# Reading a nanobody's interface, one mutant at a time

## The starting design and how it sits

Our target was a metal-binding protein from a Rhodoferax species, possibly just one domain of it. The binder was a nanobody, a single antibody domain that usually meets its target through three loops, CDR1, CDR2 and CDR3. Everything I describe, shapes and outcomes alike, was computed by a model; nothing has been tested at the bench, so whether any of these designs really binds is unknown.

The target sequence: MRFILLLALWLVVGSLGHTTETQDTPTISLYAPRQCQPCADWAAQLAAAGYMLDWQEKEPAALRKIERWLNVPSGYESLHIARVKGYFLAGPIPMPAIQRLITEKPSARGLVRAEGGTIHLVGHDGRVVATPWP

The starting nanobody: QVQLQESGGGLVQAGGSLRLSCAASGTISSIVNTGWYRQAPGKERELVAGINLLGRLRYADSVKSRFTISRDNAKNTVYLQMNSLKPEDTAVYYCAAFDLRGFPTYYWGQGTQVTVSS

Here is the predicted structure of the unmutated complex.
Amino acid sequence: MRFILLLALWLVVGSLGHTTETQDTPTISLYAPRQCQPCADWAAQLAAAGYMLDWQEKEPAALRKIERWLNVPSGYESLHIARVKGYFLAGPIPMPAIQRLITEKPSARGLVRAEGGTIHLVGHDGRVVATPWP
Amino acid sequence: QVQLQESGGGLVQAGGSLRLSCAASGTISSIVNTGWYRQAPGKERELVAGINLLGRLRYADSVKSRFTISRDNAKNTVYLQMNSLKPEDTAVYYCAAFDLRGFPTYYWGQGTQVTVSS
């Protein structure tokens, strides 16, 4: 009897689960140099996580200009930079940090990778928040 | 080695509808995004609608609720249904596919003209 009831609950859930819904997924604009395998590897992780990618090839000097335009703090110059939902992502930001950023929507400019590999918010005043962004 | 061919463009009255098709040929096993871009004279090319590998969708704010992207995997074809067309929708519409084989590469179709008259 308990086993049959568990089976019936599974069947009912399975019967209600169906149909793909239309979703408006975030677009990540990625600025990267030519022939950058670490950039491509990170882009593949973004694609696997379900983001829409807008890849823009840039010369290194143009990347520095984009970093200045986005107000990425000095000392956080990166091989690639990205934008999502009004935030910058400076360098290879891990997927959990991006997912949290999208979900929580903090008041900030973006994310940087600090020495030692920890991820940090950058406030609108341009300061790197000392507490890591998990 | 992906070739994209658009069809379905043309002249239409404001408020009307068009359906664009994008047929893909060649090797598509590593394509992570497909979608529609448009370029009006004197403007930059912009994303109109996209669909990723997982079937997730993205629309430009200016076309949301009026345009619908869909995909037929059996025919390797992506569609853009455009309803309630406005003169501001006048542009060349391009199909694009984003490929991560080797280095990231966009493949583009040759474009199809959409003209919306008042």
């Amino acid at each position: 009897m308990r086993f049959i009831l568990l089976l019936a609950l599974w069947l009912v859930v399975g019967s209600l689960g169906h149909t793909t819904e239309t979703q408006d997924t975030p677009t990540i604009s990625l600025y990267a140099p030519r022939q950058c395998q670490p950039c491509a590897d990170w882009a593949a992780q973004l694609a696997a996580a379900g983001y829409m990618l807008d890849w823009q090839e840039k010369e290194p000097a143009a990347l520095r200009k984009i970093e200045r335009w986005l107000n990425v703090p000095s000392g956080y110059e990166s091989l690639h930079i990205a934008r999502v939902k009004g935030y910058f992502l400076a360098g290879p930001i891990p997927m959990p940090a991006i997912q949290r950023l999208i979900t929580e929507k903090p008041s900030a400019r973006g994310l940087v990778r600090a020495e030692g590999g920890t991820i940090h918010l950058v406030g609108h005043d341009g300061r790197v928040v000392a507490t890591p962004w998990p | 080695q992906v070739q994209l061919q658009e069809s379905g463009g043309g002249l239409v009255q404001a408020g009307g509808s068009l359906r664009l098709s994008c047929a893909a040929s060649g090797t598509i096993s590593s394509i992570v995004n497909t979608g529609w871009y448009r370029q009006a004279p004197g403007k930059e090319r912009e994303l109109v609608a996209g669909i990723n590998l997982l079937g997730r969708l993205r629309y430009a704010d200016s076309v949301k609720s009026r345009f619908t992207i869909s995909r037929d995997n059996a025919k390797n074809t992506v569609y853009l249904q455009m309803n309630s067309l406005k003169p501001e929708d006048t542009a060349v519409y391009y199909c694009a596919a984003f490929d991560l084989r080797g280095f990231p590469t966009y493949y583009w179709g040759q474009g199809t003209q959409v003209t919306v008259s008042s």

Residues are numbered straight along each chain, not by an antibody scheme. The starting design had no placement on the target that the model trusted, so at the outset we could not say which residues touched what. It served as the first working design, and each mutant was compared with the working design of its moment.

## CDR2 and CDR3: positions 51 to 57 and 98 to 100

The first mutant carried three swaps: I51→V and L54→F in CDR2, and F98→A in CDR3. The thing to know about this trio is that it was predicted to weaken the interaction with the target. Neither version had a reliable pose, so no contact explains the drop. Valine and alanine are smaller than what they replaced and phenylalanine is bulkier than leucine, but the blame can't be divided among them. The working design stayed as it was.

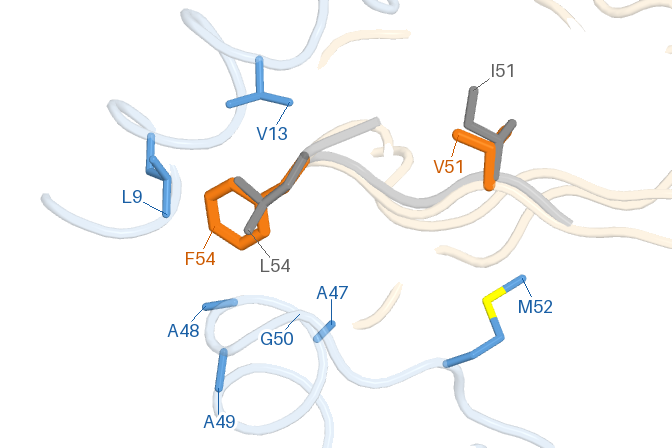
I51→V and L54→F, with the old side chains in gray, the new ones in orange and target residues including A47, A48, G50 and M52 in blue; the old binder is laid onto the new pose. Throughout, dashed lines are the polar contacts of just the one model drawn; the discussion ignores those that don't recur across predictions.

Next came L54→A alone, in the middle of CDR2. In this variant, predicted recognition of the target was poorer than in the working design. Alanine keeps the greasy character but gives up most of the bulk, and that lost bulk may be what hurt. With no trusted contacts before or after, that remains a guess. L54 stayed.

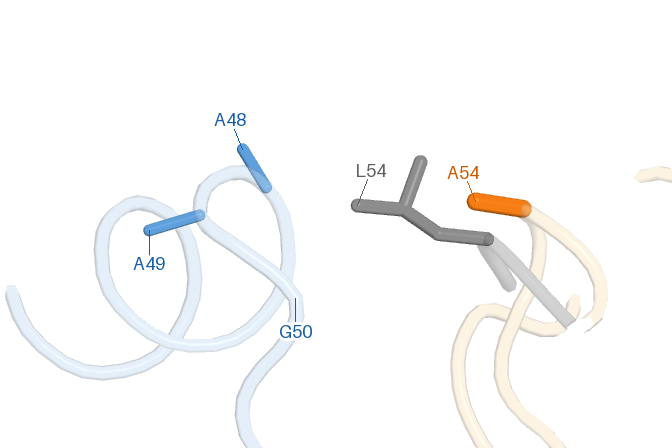
L54→A, drawn with target residues A48, A49 and G50.

Consider L100→M, in CDR3. Relative to the working design, the predicted affinity for the target was lowered. Both side chains are greasy and similar in size, though methionine is unbranched and more flexible. Neither pose was reliable enough to show what L100 had been doing or what M100 did instead, so the contacts leave this one unexplained. L100 was kept.

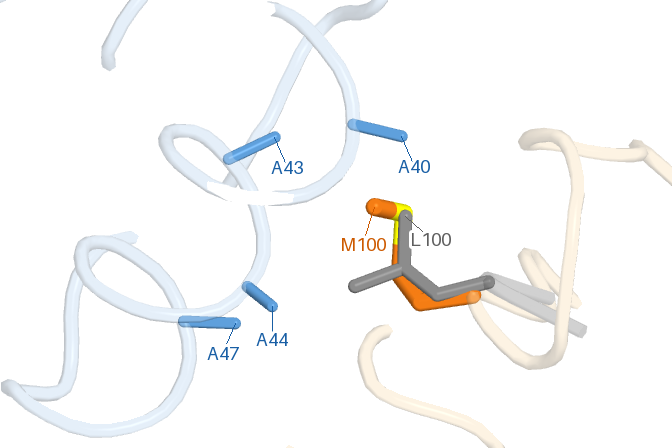
L100→M, drawn with target residues A40, A43, A44 and A47.

The same position then took an aromatic ring: L100→Y. The thing to know about this swap is that it, too, was predicted to weaken the interaction. Tyrosine is larger than leucine and brings a polar hydroxyl, either of which may have suited the site poorly. Again there was no dependable contact on either side of the comparison, and leucine stayed.

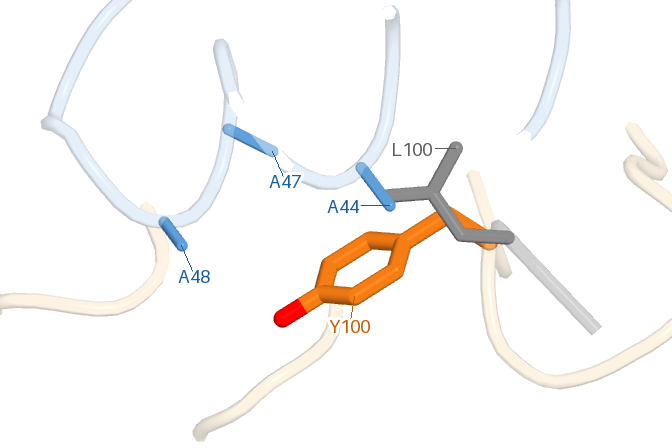
L100→Y, drawn with target residues A44, A47 and A48, the old binder laid onto the new pose.

Another triple followed: L57→F near the end of CDR2, with F98→W and L100→V in CDR3. In this variant, recognition of the target was predicted to be poorer than in the working design. Two side chains grew and one shrank, so changed bulk may have played a part, but nothing separates the three. The pose was still untrustworthy both before and after. None of the swaps was carried forward.

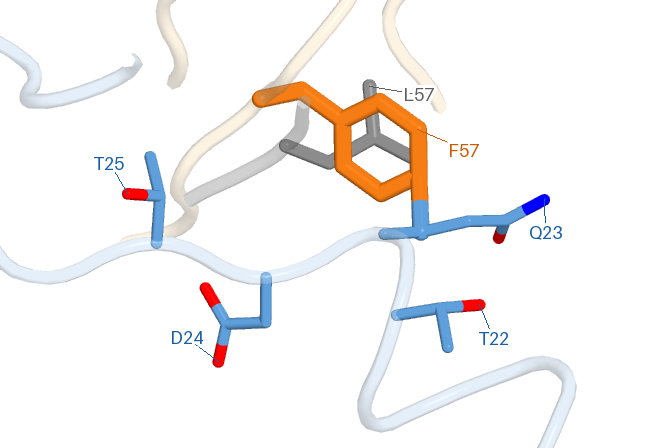
L57→F, drawn with target residues T22, Q23, D24 and T25.

## CDR1 position 33, then positions 51 and 98

Consider N33→Q, in CDR1. Relative to the working design, the predicted affinity was raised, and by a large margin. N33 had no contact we could rely on. Q33 came with a confident pose, in which it packed against the target's M52 and L53 while its side chain hydrogen-bonded to the backbone of L53. Glutamine carries the same amide as asparagine on a longer arm, and that extra reach probably helped. Q33 joined the working design, and from here we could read contacts.

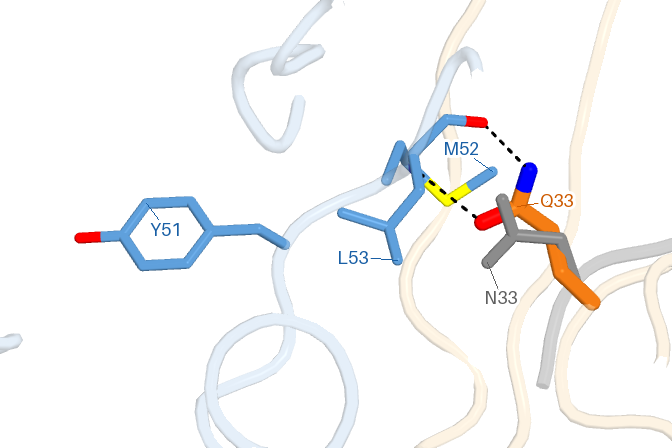
N33→Q, drawn with target residues Y51, M52 and L53.

Then I51→Y, in CDR2. The thing to know about this swap is that it was predicted to leave the interaction about where it was. I51 had only grazed the target's M52, and the much larger Y51 did no more than that. A side chain with so little contact probably had little to lose, and the added ring found nothing new. I51 stayed.

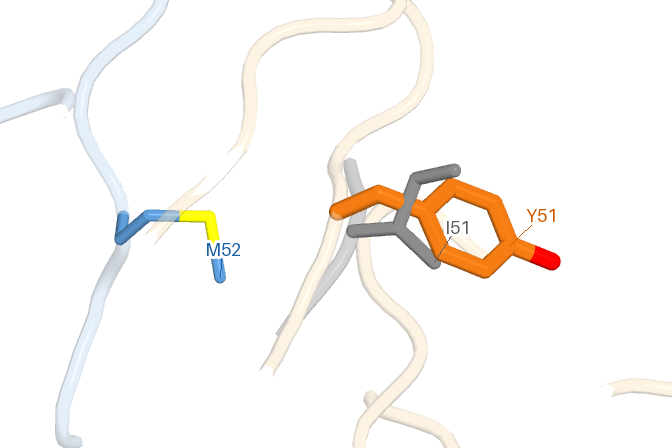
I51→Y, drawn with target residue M52.

In the F98→L variant, in CDR3, predicted recognition of the target was plainly improved over the working design. F98 had packed against the target's L53 and W55; L98 kept L53 but, in this pose, not W55. Both side chains are greasy, which suits those neighbours, yet a shorter contact list doesn't explain a gain. L98 went into the working design all the same.

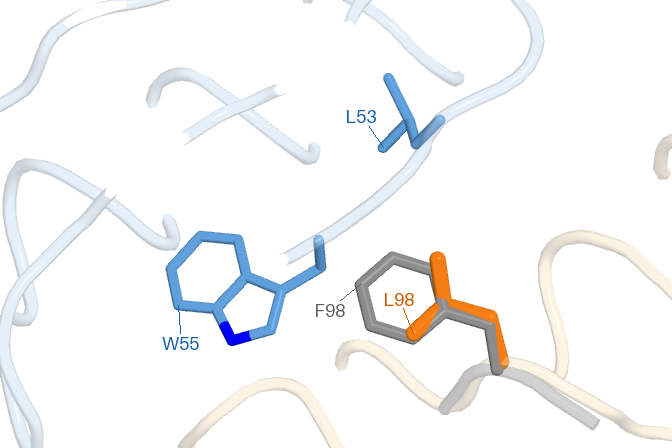
F98→L, drawn with target residues L53 and W55.

## CDR2: positions 52 to 58

Consider R58→K, at the far end of CDR2. Relative to the working design, the predicted affinity was neither raised nor lowered to any real degree. R58 had hydrogen-bonded to the target's T27; K58 gave that up and packed against M52 instead. The positive charge was kept, and one contact may simply have made up for the other. R58 stayed for the time being.

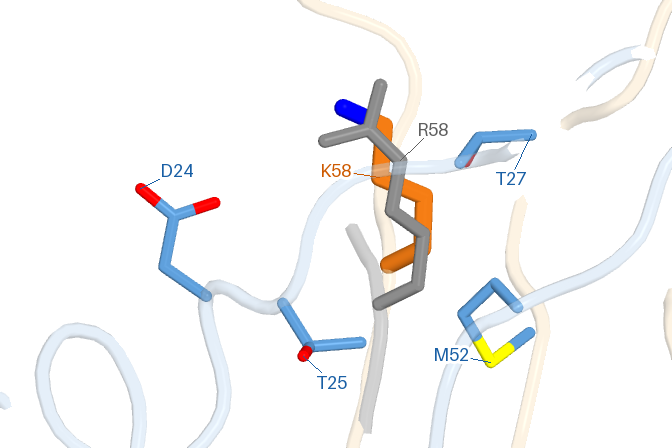
R58→K, drawn with target residues D24, T25, T27 and M52.

The next mutant made that swap again in company: S30→G in CDR1, with N52→T and R58→K in CDR2. The thing to know about the set is that it was predicted to strengthen the interaction, and plainly so. Position 30 had no steady contact either way. N52 had packed on the target's M52 and hydrogen-bonded to the backbone of G50; T52 kept only the packing. K58 now merely brushed D24, T25, T27 and M52. Elsewhere, L57 began packing on E21, while R56 lost a hydrogen bond to the backbone of A49. R58→K had been neutral alone, so the gain probably needed one or both of the others, but the contacts don't say which. All three were carried forward.

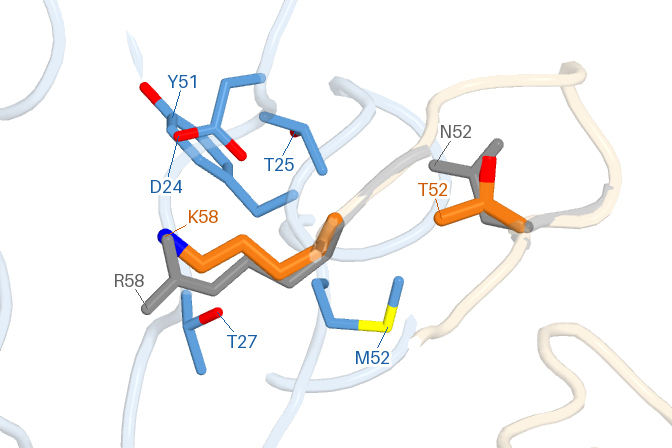
R58→K and N52→T, drawn with target residues D24, T25, T27, Y51 and M52, the old binder laid onto the new pose.

In the R56→Y variant, predicted recognition of the target was about equal to that of the working design. R56 packed on the target's T25; Y56 did the same and added G50, while the neighbouring L57 let go of E21. The small gain and small loss may have cancelled. Trading the positive charge for a ring made no clear difference, and R56 stayed.

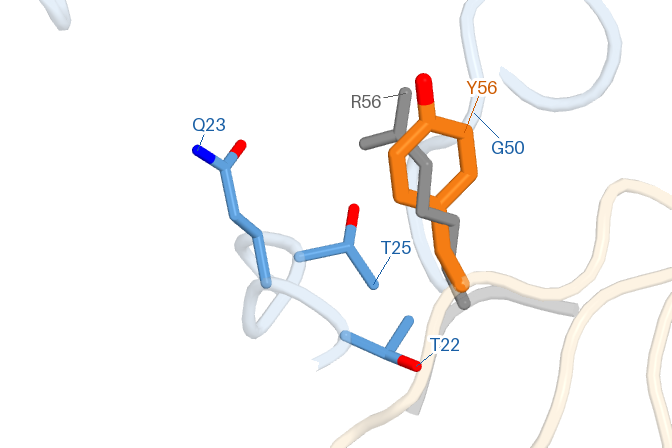
R56→Y, drawn with target residues T22, Q23, T25 and G50.

Consider L57→T, one residue along. Relative to the working design, predicted affinity was again about level. L57 had packed on the target's E21 and shared a backbone-to-backbone hydrogen bond with T25. T57, smaller and more polar, lost the packing but kept the hydrogen bond. Since that bond doesn't involve the side chain, it likely cushioned the swap. L57 was retained.

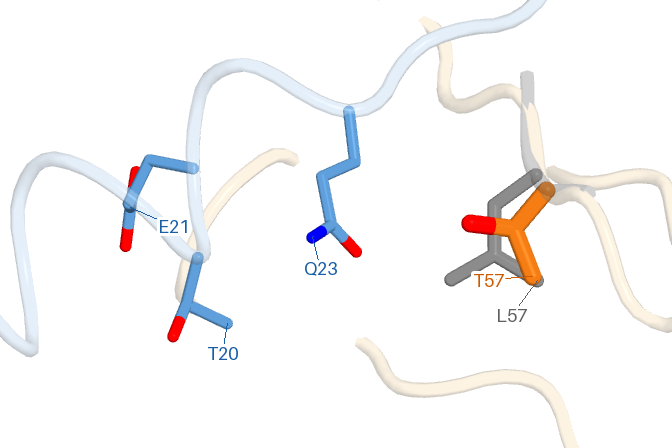
L57→T, drawn with target residues T20, E21 and Q23.

Then L53→I, and here I mean the binder's own L53, in CDR2, not the target's. The thing to know about this swap is that it was predicted to leave the interaction roughly unchanged. Neither leucine nor isoleucine held a steady contact with the target, and the two are nearly alike in size and greasiness. L57 did lose its packing on E21, without a clear cost. Leucine stayed.

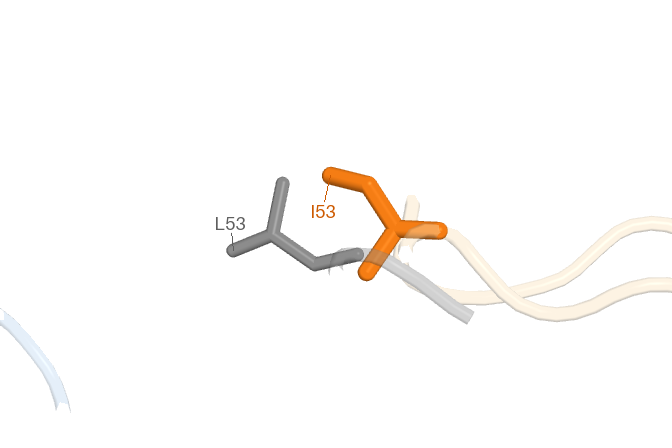
L53→I in the binder, with no target residue close enough to be drawn.

## CDR3 position 105 and CDR1 position 28

In the T105→R variant, late in CDR3, predicted recognition was about equal to that of the working design. T105 had no steady contact with the target, and R105, though longer and positively charged, found none. A residue that touches nothing in either form would be expected to matter little. T105 stayed.

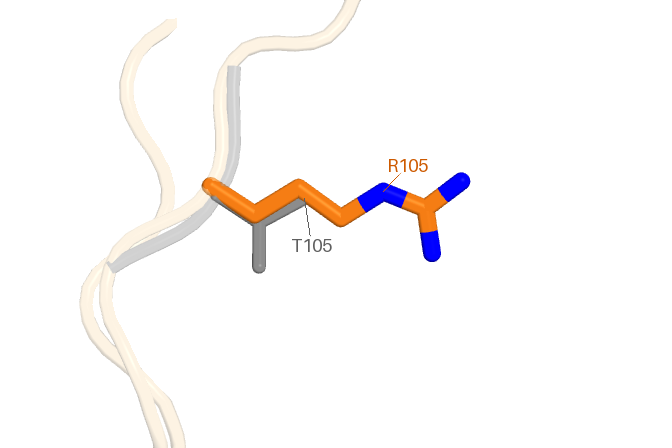
T105→R, with no target residue close enough to be drawn.

Consider I28→T, at the start of CDR1. Relative to the working design, the predicted affinity was neither clearly raised nor lowered. Position 28 made no steady contact before or after, so a polar side chain in place of a greasy one had no direct partner to affect. Two contacts elsewhere did vanish: L57 packing on E21, and the hydrogen bond from Y106 to the backbone of the target's L53. Why that cost so little, the contacts don't show. I28 was kept.

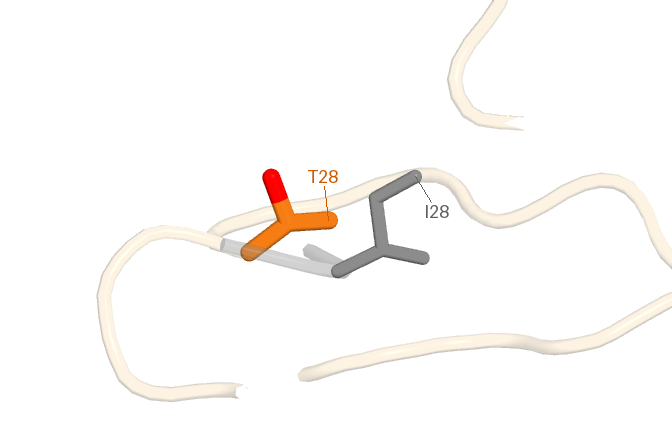
I28→T, with no target residue close enough to be drawn.

## Swaps spread across CDR1, CDR2 and CDR3

One mutant combined K58→Y in CDR2 with L98→V and P104→V in CDR3. The thing to know about this trio is that it was predicted to weaken the interaction severely. Y58 packed on the target's T27 and M52, more than K58 had managed, and V104 held A40 and W55 just as P104 had. But V98 lost both L53 and W55. Around them, T52 lost M52, L57 lost E21 and F103 lost Q37, while Y37 gained a hydrogen bond to D54, L57 a backbone one to T25, and L100 packing on L53. The shorter valine at 98 is a plausible culprit, not a proven one. The working design was unchanged.

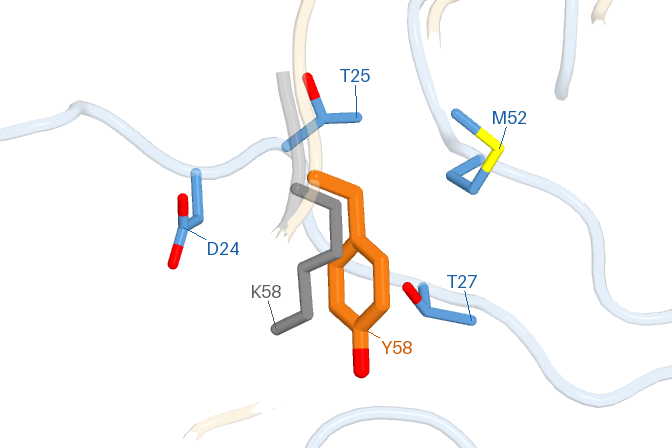
K58→Y, drawn with target residues D24, T25, T27 and M52.

Next, I28→T in CDR1 met G55→D and L57→T in CDR2. In this variant, predicted recognition of the target was about equal to that of the working design. Position 28 was silent again. G55 had only skimmed T20, and D55 lost even that. T57 gave up E21 but kept its backbone bond to T25, and K58 now packed on D24. Those contacts were slight or replaceable, which may be why little changed. None of the three was adopted.

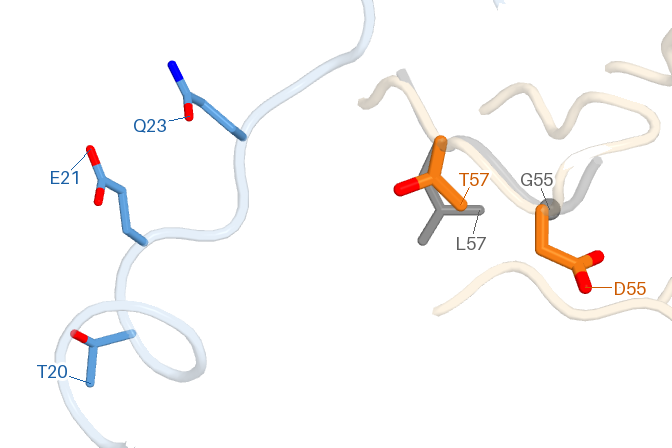
L57→T and G55→D, drawn with target residues T20, E21 and Q23.

Consider Y59→G in CDR2 together with L98→Y and F103→P in CDR3. Relative to the working design, the predicted affinity was lowered drastically, and the confident pose was gone. Before, Y59 had just touched D24, L98 had packed on L53 and W55, and F103 had packed on Q35, C36 and Q37. Two well-used greasy side chains were replaced at once, which may explain the collapse, though not which swap did more. All three originals stayed.

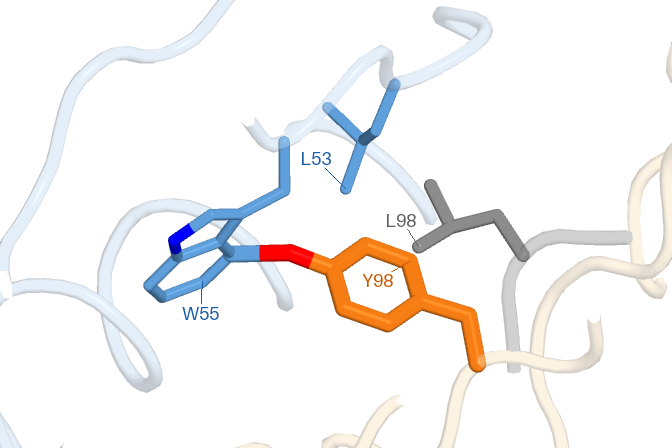
L98→Y, drawn with target residues L53 and W55.

## What this target wants

The best design, then, was the one with Q33, L98, G30, T52 and K58, predicted to be far better than the start and confidently placed.

The final nanobody: QVQLQESGGGLVQAGGSLRLSCAASGTISGIVQTGWYRQAPGKERELVAGITLLGRLKYADSVKSRFTISRDNAKNTVYLQMNSLKPEDTAVYYCAALDLRGFPTYYWGQGTQVTVSS

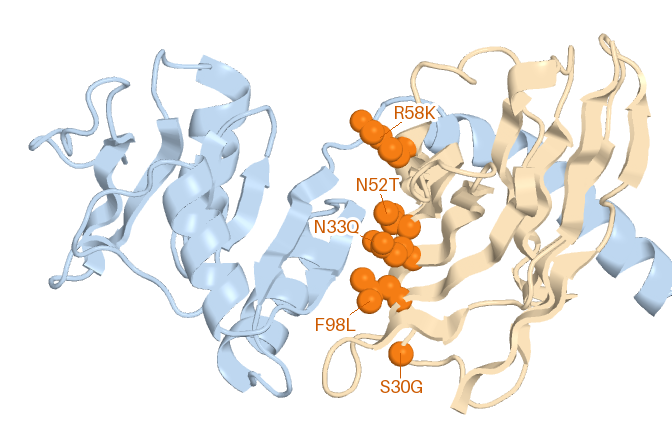
The whole final complex, with the target in pale blue, the binder in pale orange and the side chains that differ from the start as orange spheres.

The predictions favor a greasy CDR3 against the target's alanines and its L53 and W55. L98 sat on L53 and W55, L100 on A43, P104 on A40 and W55, and F103 on Q35, C36 and Q37. At 98, leucine beat phenylalanine directly; alanine, tryptophan, valine and tyrosine appeared only in losing groups, so they are best avoided, with some doubt. At 100, methionine and tyrosine each did worse alone, before there was a pose to trust. Keep leucine there, and at 54 too, though no contact explains 54.

In CDR1, position 33 wants a side chain long enough to pack on M52 and L53 and polar enough to hydrogen-bond to the backbone of L53. Glutamine did both. V32, which packed on A47, was never varied. Nor was Y106, whose side chain hydrogen-bonded to the backbone of L53 and W55, nor K64, whose positive charge paired with D24; both look worth keeping.

CDR2 was more forgiving. T52 packed on M52, R56 on T25, and L57 on E21 while its backbone bonded to T25, yet single swaps at 56 and 57 changed little. Positions 28, 53 and 105 touched nothing steadily and seem free to vary. What the predictions warn against most is disturbing several greasy CDR3 contacts at once.